The target is bacterial 3-dehydroquinate dehydratase.

Target sequence: MMRLGVLQGSNLNRLGRRDPAKYGTTTLAQITEDIDAAGRRLGFVAGHVQSNHEGVLVDWLHEHGDDLDALVLNPAGFTSTGYPLLDACKDSGLPLAVVHISAFPAIDGRERTDVFAPYATVYLTGAGPHGYRLAAEALLLRQPTP

Starting binder: SEEERRRLIAEKHAELKELFAESDRLLAEEDPSFKSMTPAEKRARRQEFHAKHGLDEKFWAILESMN

The predicted pose of the binder on its target:
């Protein structure tokens, strides 16, 4: 049984009201339920946090990290600037899956660097809202066996 | 109703979290080095402990009760 932290960065609370060509119409609540439903089917339990404040994500990880087995992170607006959050992820020692709803390397990657990418065990872009579930499954399959 | 189902699911998630916490407490009691292990070592040791004490069946029973 895997314990998963799902961390979602800035502006993701606005999903369903952003550019549908880039982000679709799926809400954060629907993404959260899709992940939880996958956990009930596949054998993981997720804790969820979204914030427009990087420090809230850092503090959440400090508070809960010792009780987790892996992380799924969509850094969103913190992608190129989130060194405090990156340091917290590195210090946790947890396997990290980084998810972007859009195809980040094709859209933004020429102009912006993803500071999380070199530390990601799983890196998923362009799968839309399904990326979270797929990342969680990839982390589950990478769990060590006794 | 959908509201009643959502409440039941939340209650079962809380039950799972409490069972995980109790399991970790018992594991630390059995193996005092557990708390100083790396995250990877803790994950492997938890899986081993859960299998040894039949906790995986309890976790799955709670998950299935949400369906």
């Amino acid at each position: 049984m895997m314990r998963l932290g799902v961390l979602q960065g800035s502006n993701l609370n606005r999903l369903g009201r952003r550019d549908p060509a880039k982000y679709g119409t799926t809400t954060l609540a629907q993404i959260t339920e899709d992940i939880d439903a996958a956990g009930r089917r596949l054998g993981f339990v997720a804790g969820h946090v979204q914030s427009n404040h990087e420090g809230v994500l850092v503090d959440w990880l400090h508070e809960h990290g010792d009780d987790l087995d892996a992380l799924v992170l969509n850094p969103a607006g913190f992608t190129s600037t989130g060194y405090p959050l990156l340091d917290a992820c590195k210090d946790s020692g947890l396997p990290l899956a980084v998810v972007h709803i859009s195809a980040f390397p094709a859209i933004d990657g020429r102009e912006r660097t993803d500071v999380f990418a070199p530390y990601a065990t799983v890196y998923l872009t362009g799968a839309g809202p399904h990326g979270y579930r797929l990342a969680a499954e990839a982390l589950l399959l990478r769990q060590p066996t006794p | 109703s959908e509201e009643e189902r959502r409440r039941l699911i939340a209650e079962k998630h809380a039950e799972l979290k409490e069972l995980f916490a109790e399991s970790d407490r018992l594991l630390a009691e059995e193996d005092p080095s557990f708390k100083s292990m790396t995250p990877a070592e803790k994950r492997a040791r938890r899986q081993e402990f859960h299998a040894k004490h039949g906790l995986d069946e309890k976790f799955w029973a709670i998950l299935e009760s949400m369906n």

All structures and changes in binding described here are computational predictions, and none has been checked by experiment.

The first candidate makes the binder edits R43A and L63P, and predicted binding is reduced. In the starting design, R43 in helix 2 rests against target D69 and P95, and L63 in helix 3 against target M1 and R40. The candidate has no reliable placement on the target. Proline may disrupt helix 3, though the pairing leaves the cause open. The starting design remains the incumbent.

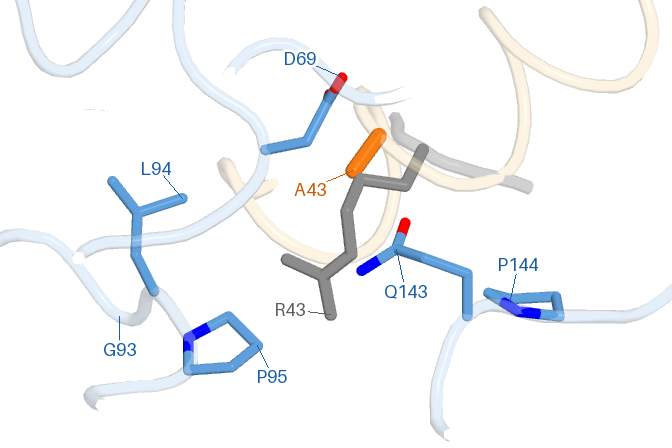
R43A near target D69, P95 and Q143, with the old side chain in gray, the new one in orange and target residues in blue. Here and below, any dashes link polar atoms that lie close in one sampled model; some don't hold up in repeat predictions, and the text doesn't count them.

Q47A with W60F is predicted to be neutral. In helix 2, alanine gives up Q47's hydrogen bond to the backbone of target P144. In helix 3, W60 covers target R41, L42 and G43, while the smaller phenylalanine reaches only G43. The lost contacts appear dispensable here, but neither edit is kept.

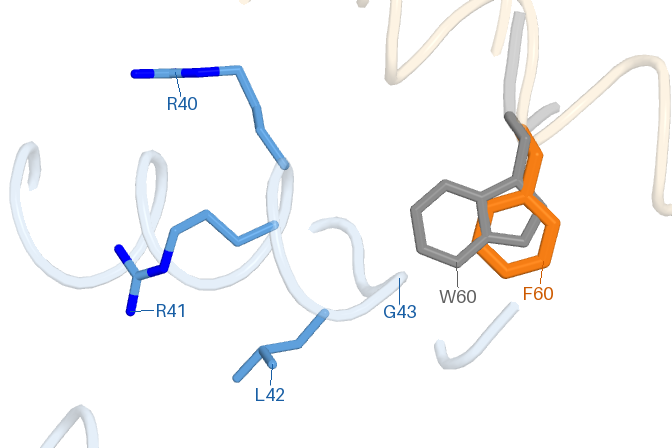
W60F beside target R41, L42 and G43.

Combining H13E and R43A leaves predicted binding unchanged, so the incumbent stays. H13 in helix 1 lies against target D36, where glutamate brings like charges together. A43 still touches target D69, and binder P39 picks up target L94. The two edits could be masking each other, but this tolerance of R43A points toward proline as the trouble in the first candidate.

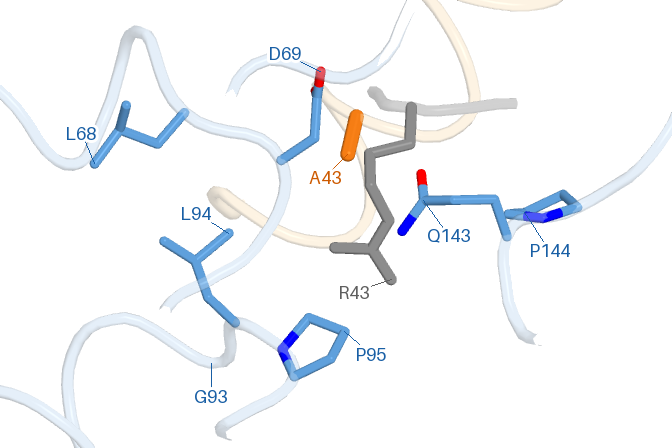
R43A with target D69, L94 and P95.

Q47S alone is also predicted to be neutral and is set aside. Serine loses the backbone hydrogen bond and only grazes target P144 and P146, while binder A51 gains contact with P146. Again, that bond to the target's tail seems to matter little.

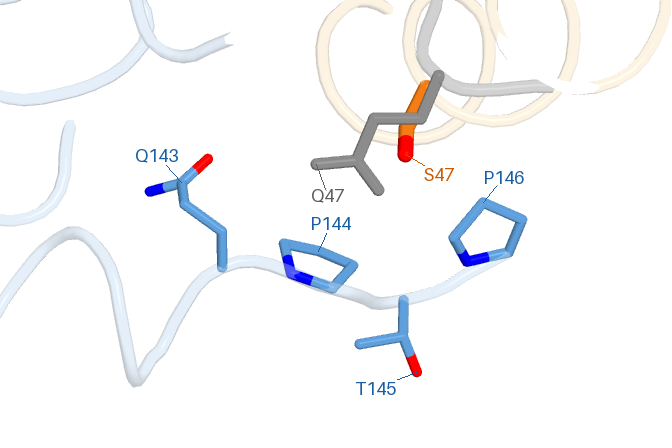
Q47S beside target Q143, P144 and P146.

Together, F20M and R46A are predicted to weaken binding, and both are dropped. F20 in helix 1 sits on target M1, R3 and V45. R46 in helix 2 forms a salt bridge with target D69, hydrogen-bonds to the backbone of target D66, and lies along target R3 despite their shared charge. No dependable pose emerges, and losing either the ring or the arginine could be responsible.

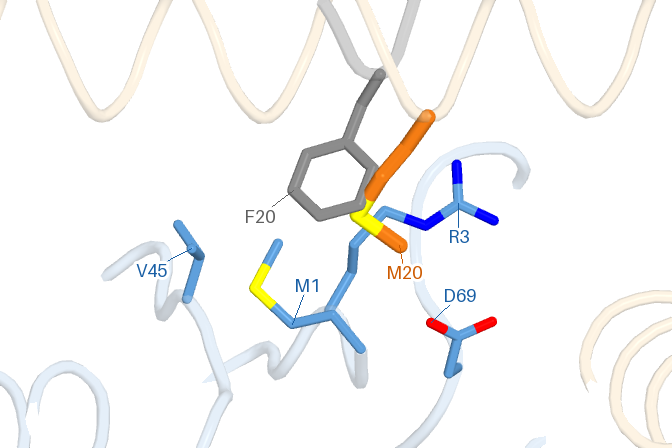
F20M among target M1, R3 and V45.

With H13Y, predicted binding is improved. Where histidine touches target D36, tyrosine hydrogen-bonds to target R40 and packs against target V45, which binder L16 now also contacts. The longer side chain probably suits this spot because it offers a ring to the hydrophobic valine and a hydroxyl to the arginine. This candidate becomes the incumbent.

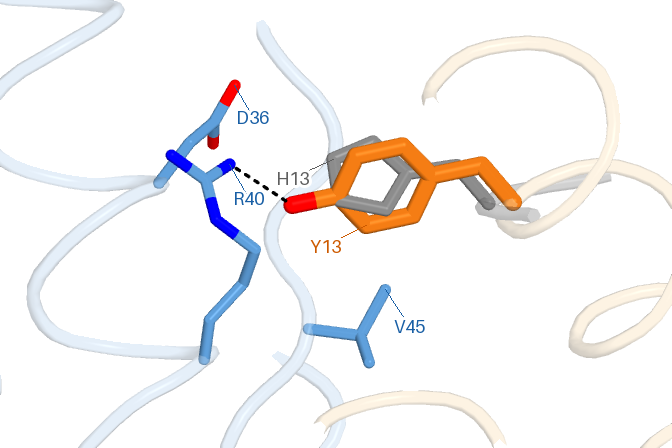
H13Y with target D36, R40 and V45.

L63M leaves predicted binding unchanged and is not adopted. The flexible methionine keeps target R40 but trades target M1 for V45, which binder L16 no longer touches. Binder Q47, H50 and F59 gain contacts with target Q143, M1 and G43, respectively, with no evident net benefit.

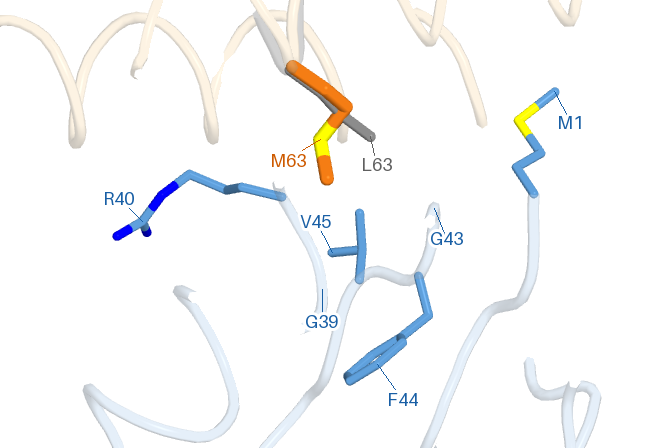
L63M near target M1, R40 and V45.

R46W is predicted to be strongly deleterious and is discarded. Tryptophan cannot replace arginine's salt bridge to target D69, and the model finds no convincing bound arrangement. The acidic stretch of target D66, D67 and D69 likely favors a slender, positive side chain over a bulky, neutral ring.

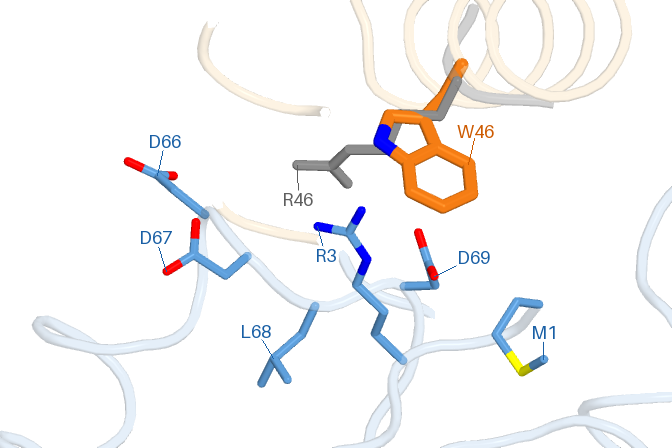
R46W overlaid on the incumbent's pose, near target R3, D66 and D69.

The pair Y13E and F20D sharply reduces predicted binding, leaving the incumbent in place. Acids replace the rings that cover target V45 and, in F20's case, target M1 and R3. The complex can no longer be modelled with confidence. Burying charge against hydrophobic residues is a plausible cost, although the two edits cannot be weighed separately.

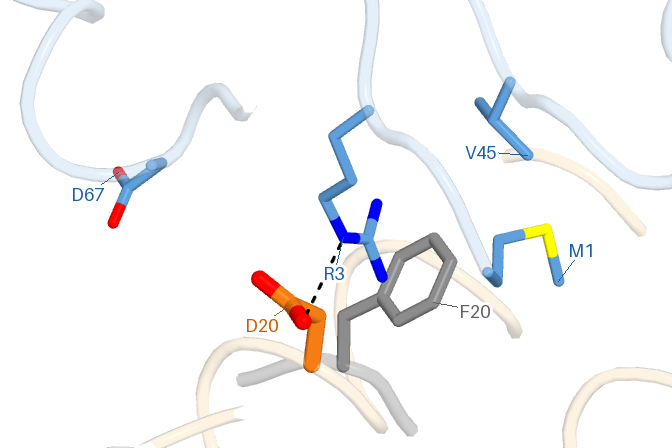
F20D with target M1, R3 and V45.

F20W is predicted to weaken binding and is not kept. Tryptophan retains target M1 and R3, but both it and binder L16 are out of contact with target V45. Helix 2 also rearranges its contacts: binder R46 switches its salt bridge from target D69 to D67, and binder R43 engages target G93 and L94. The larger ring seems to fit less well than phenylalanine.

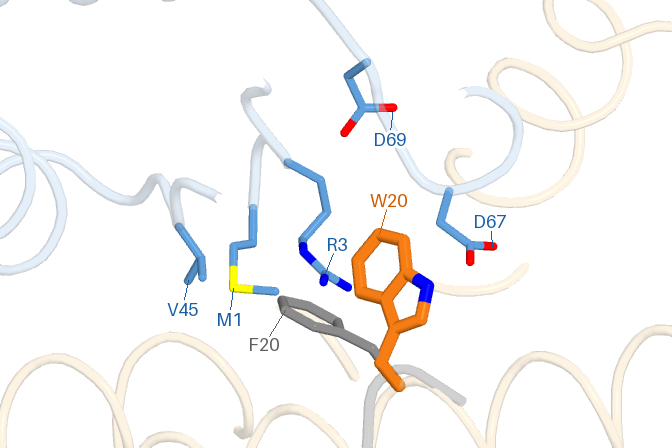
F20W near target M1, R3, V45 and D67.

R43A, now alone and on the Y13 background, is predicted to be beneficial. In the incumbent, R43 has a salt bridge to target D69 and a hydrogen bond to target Q143; alanine simply rests on D69. Binder P39 moves from target G93 to G65 and D66, and binder A40 gains a backbone hydrogen bond with target S92. Better seating of helix 2 may outweigh the lost polar contacts. A43 joins Y13 in the new incumbent.

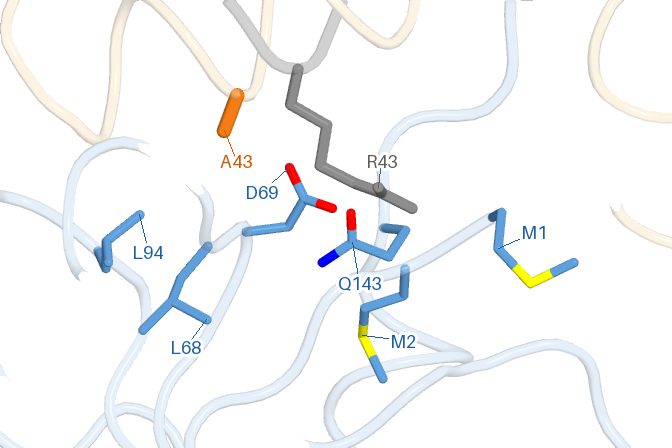
R43A beside target D69, L94 and Q143.

On this background, L63M again makes no difference to predicted binding. Methionine keeps target R40 and exchanges target M1 and G43 for V45. Binder L16 again loses V45, suggesting that the two side chains compete for it, and binder D56 loses a hydrogen bond to the backbone of target M1. Leucine stays.

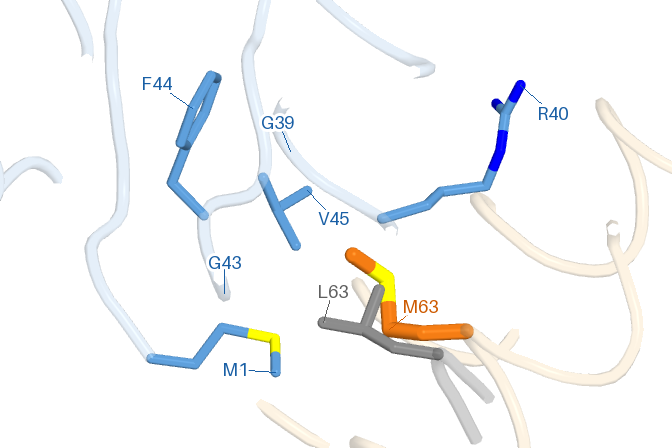
L63M with target M1, R40, G43 and V45.

Y13F with R46F is predicted to weaken binding greatly, and neither is carried forward. The first edit removes the hydroxyl that bonds to target R40. The second removes the salt bridge to target D69 and hydrogen bonds to the backbone of target D66 and L68. The binder's placement becomes uncertain. R46W suggests that a ring at 46 could be enough to cause this, so the hydroxyl's own value is unresolved.

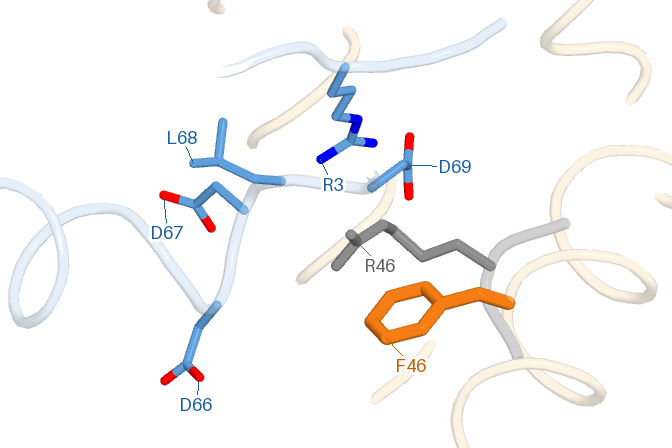
R46F superimposed on the incumbent's pose, near target D66, L68 and D69.

For L16R, predicted binding is much reduced, and the incumbent stands. L16 in helix 1 packs against target V45, and with arginine there the model settles on no trustworthy pose. A positive charge is probably unwelcome on this hydrophobic spot, particularly with target R40 nearby.

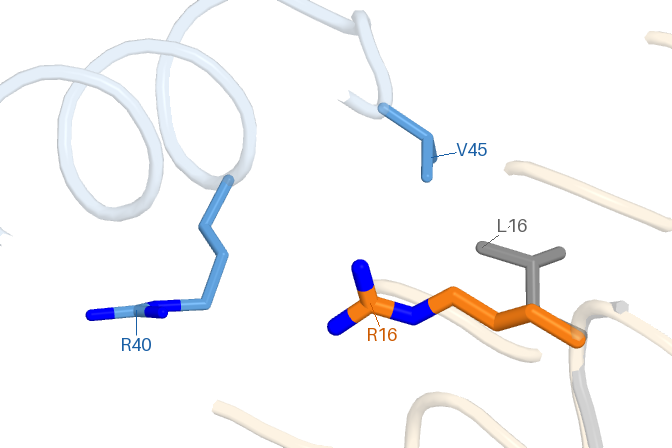
L16R laid onto the incumbent's pose, with target R40 and V45.

F20W combined with A40Q is predicted to be highly deleterious, and both are dropped. F20 covers target M1, R3 and V45, while A40 in helix 2 sits against target G93 and shares a backbone hydrogen bond with target S92. No credible complex is obtained. F20W is already unfavorable in an earlier prediction, and glutamine may add crowding, but its share is unknown.

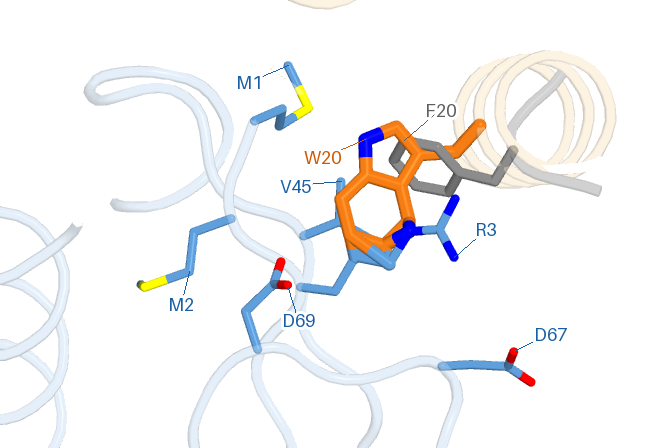
F20W beside target M1, R3 and V45.

D24E and M37K together cause a large drop in predicted binding and are discarded. In helix 1, glutamate keeps aspartate's salt bridge to target R3 and its proximity to the like-charged target D67. The binder's loop residue M37 only brushes target D66, and lysine makes no lasting contact. Binder P39 returns to target G93, and the bond between binder A40 and target S92 disappears. These modest shifts do not readily explain so large an effect.

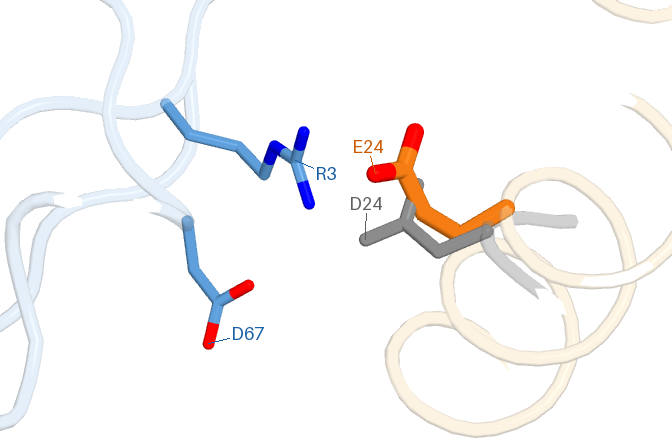
D24E with target R3 and D67.

A43F with E48A is predicted to strengthen binding. Alanine at 43 touches only target D69, whereas phenylalanine also reaches target M2, Q143 and P144, apparently filling space between the target's two ends. Binder Q47 gains a hydrogen bond to the backbone of target M1, and binder P39 shifts to target G93. Position 48, also in helix 2, has no steady target contact before or after. The ring is the likelier contributor, though it is not tested alone. Both edits enter the incumbent.

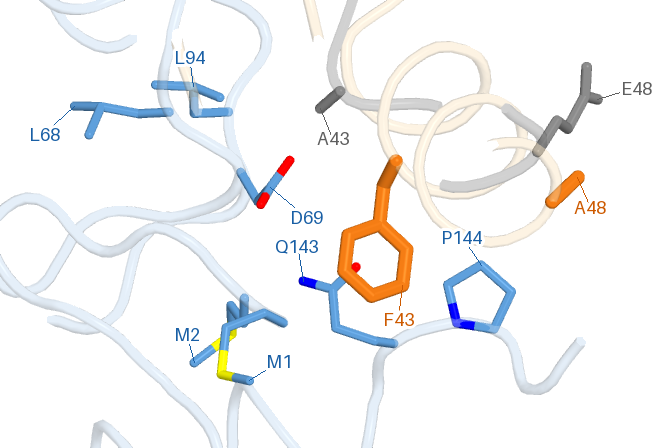
A43F and E48A, with target M2, D69, Q143 and P144.

The reversion Y13H reduces predicted binding, so tyrosine is retained. Histidine returns to target D36, giving up the hydrogen bond to target R40 and the packing on target V45. This mirrors H13Y and supports the value of tyrosine's reach.

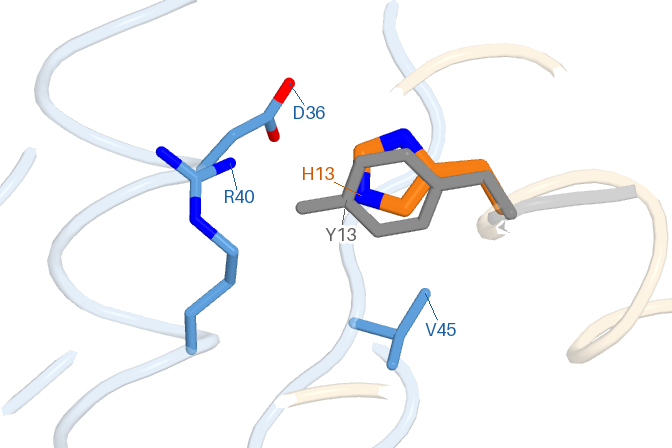
Y13H near target D36, R40 and V45.

The best design overall carries H13Y, R43F and E48A relative to the start. Its predicted binding is greatly improved, and its interface is modelled with confidence.

Final binder: SEEERRRLIAEKYAELKELFAESDRLLAEEDPSFKSMTPAEKFARRQAFHAKHGLDEKFWAILESMN

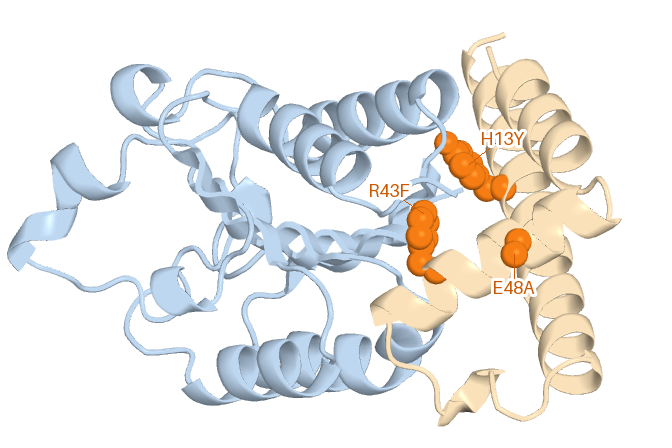
The whole final complex, with the target in pale blue, the binder in pale orange and side chains that differ from the start as orange spheres.

Against this target, the predictions favor hydrophobic cover for target M1 and V45, with polar partners at the edges. On binder helix 1, that means tyrosine at 13 to reach target R40 and V45, leucine at 16 and phenylalanine at 20, with D24 pairing with target R3. On helix 2, they favor arginine at 46 facing target D69. Position 43 does not need a charge: alanine is preferred to arginine, and phenylalanine, tested alongside E48A, fares better still. Binder F59, W60, L63 and M66 in helix 3 cover target M1 and R40 through G43. There is some latitude at 47 and 60, and methionine is tolerated at 63.

The predictions argue against arginine at 16, tryptophan at 20 and aromatic rings at 46. On the evidence of paired edits only, they also discourage acids at both 13 and 20, proline at 63, and D24E combined with M37K.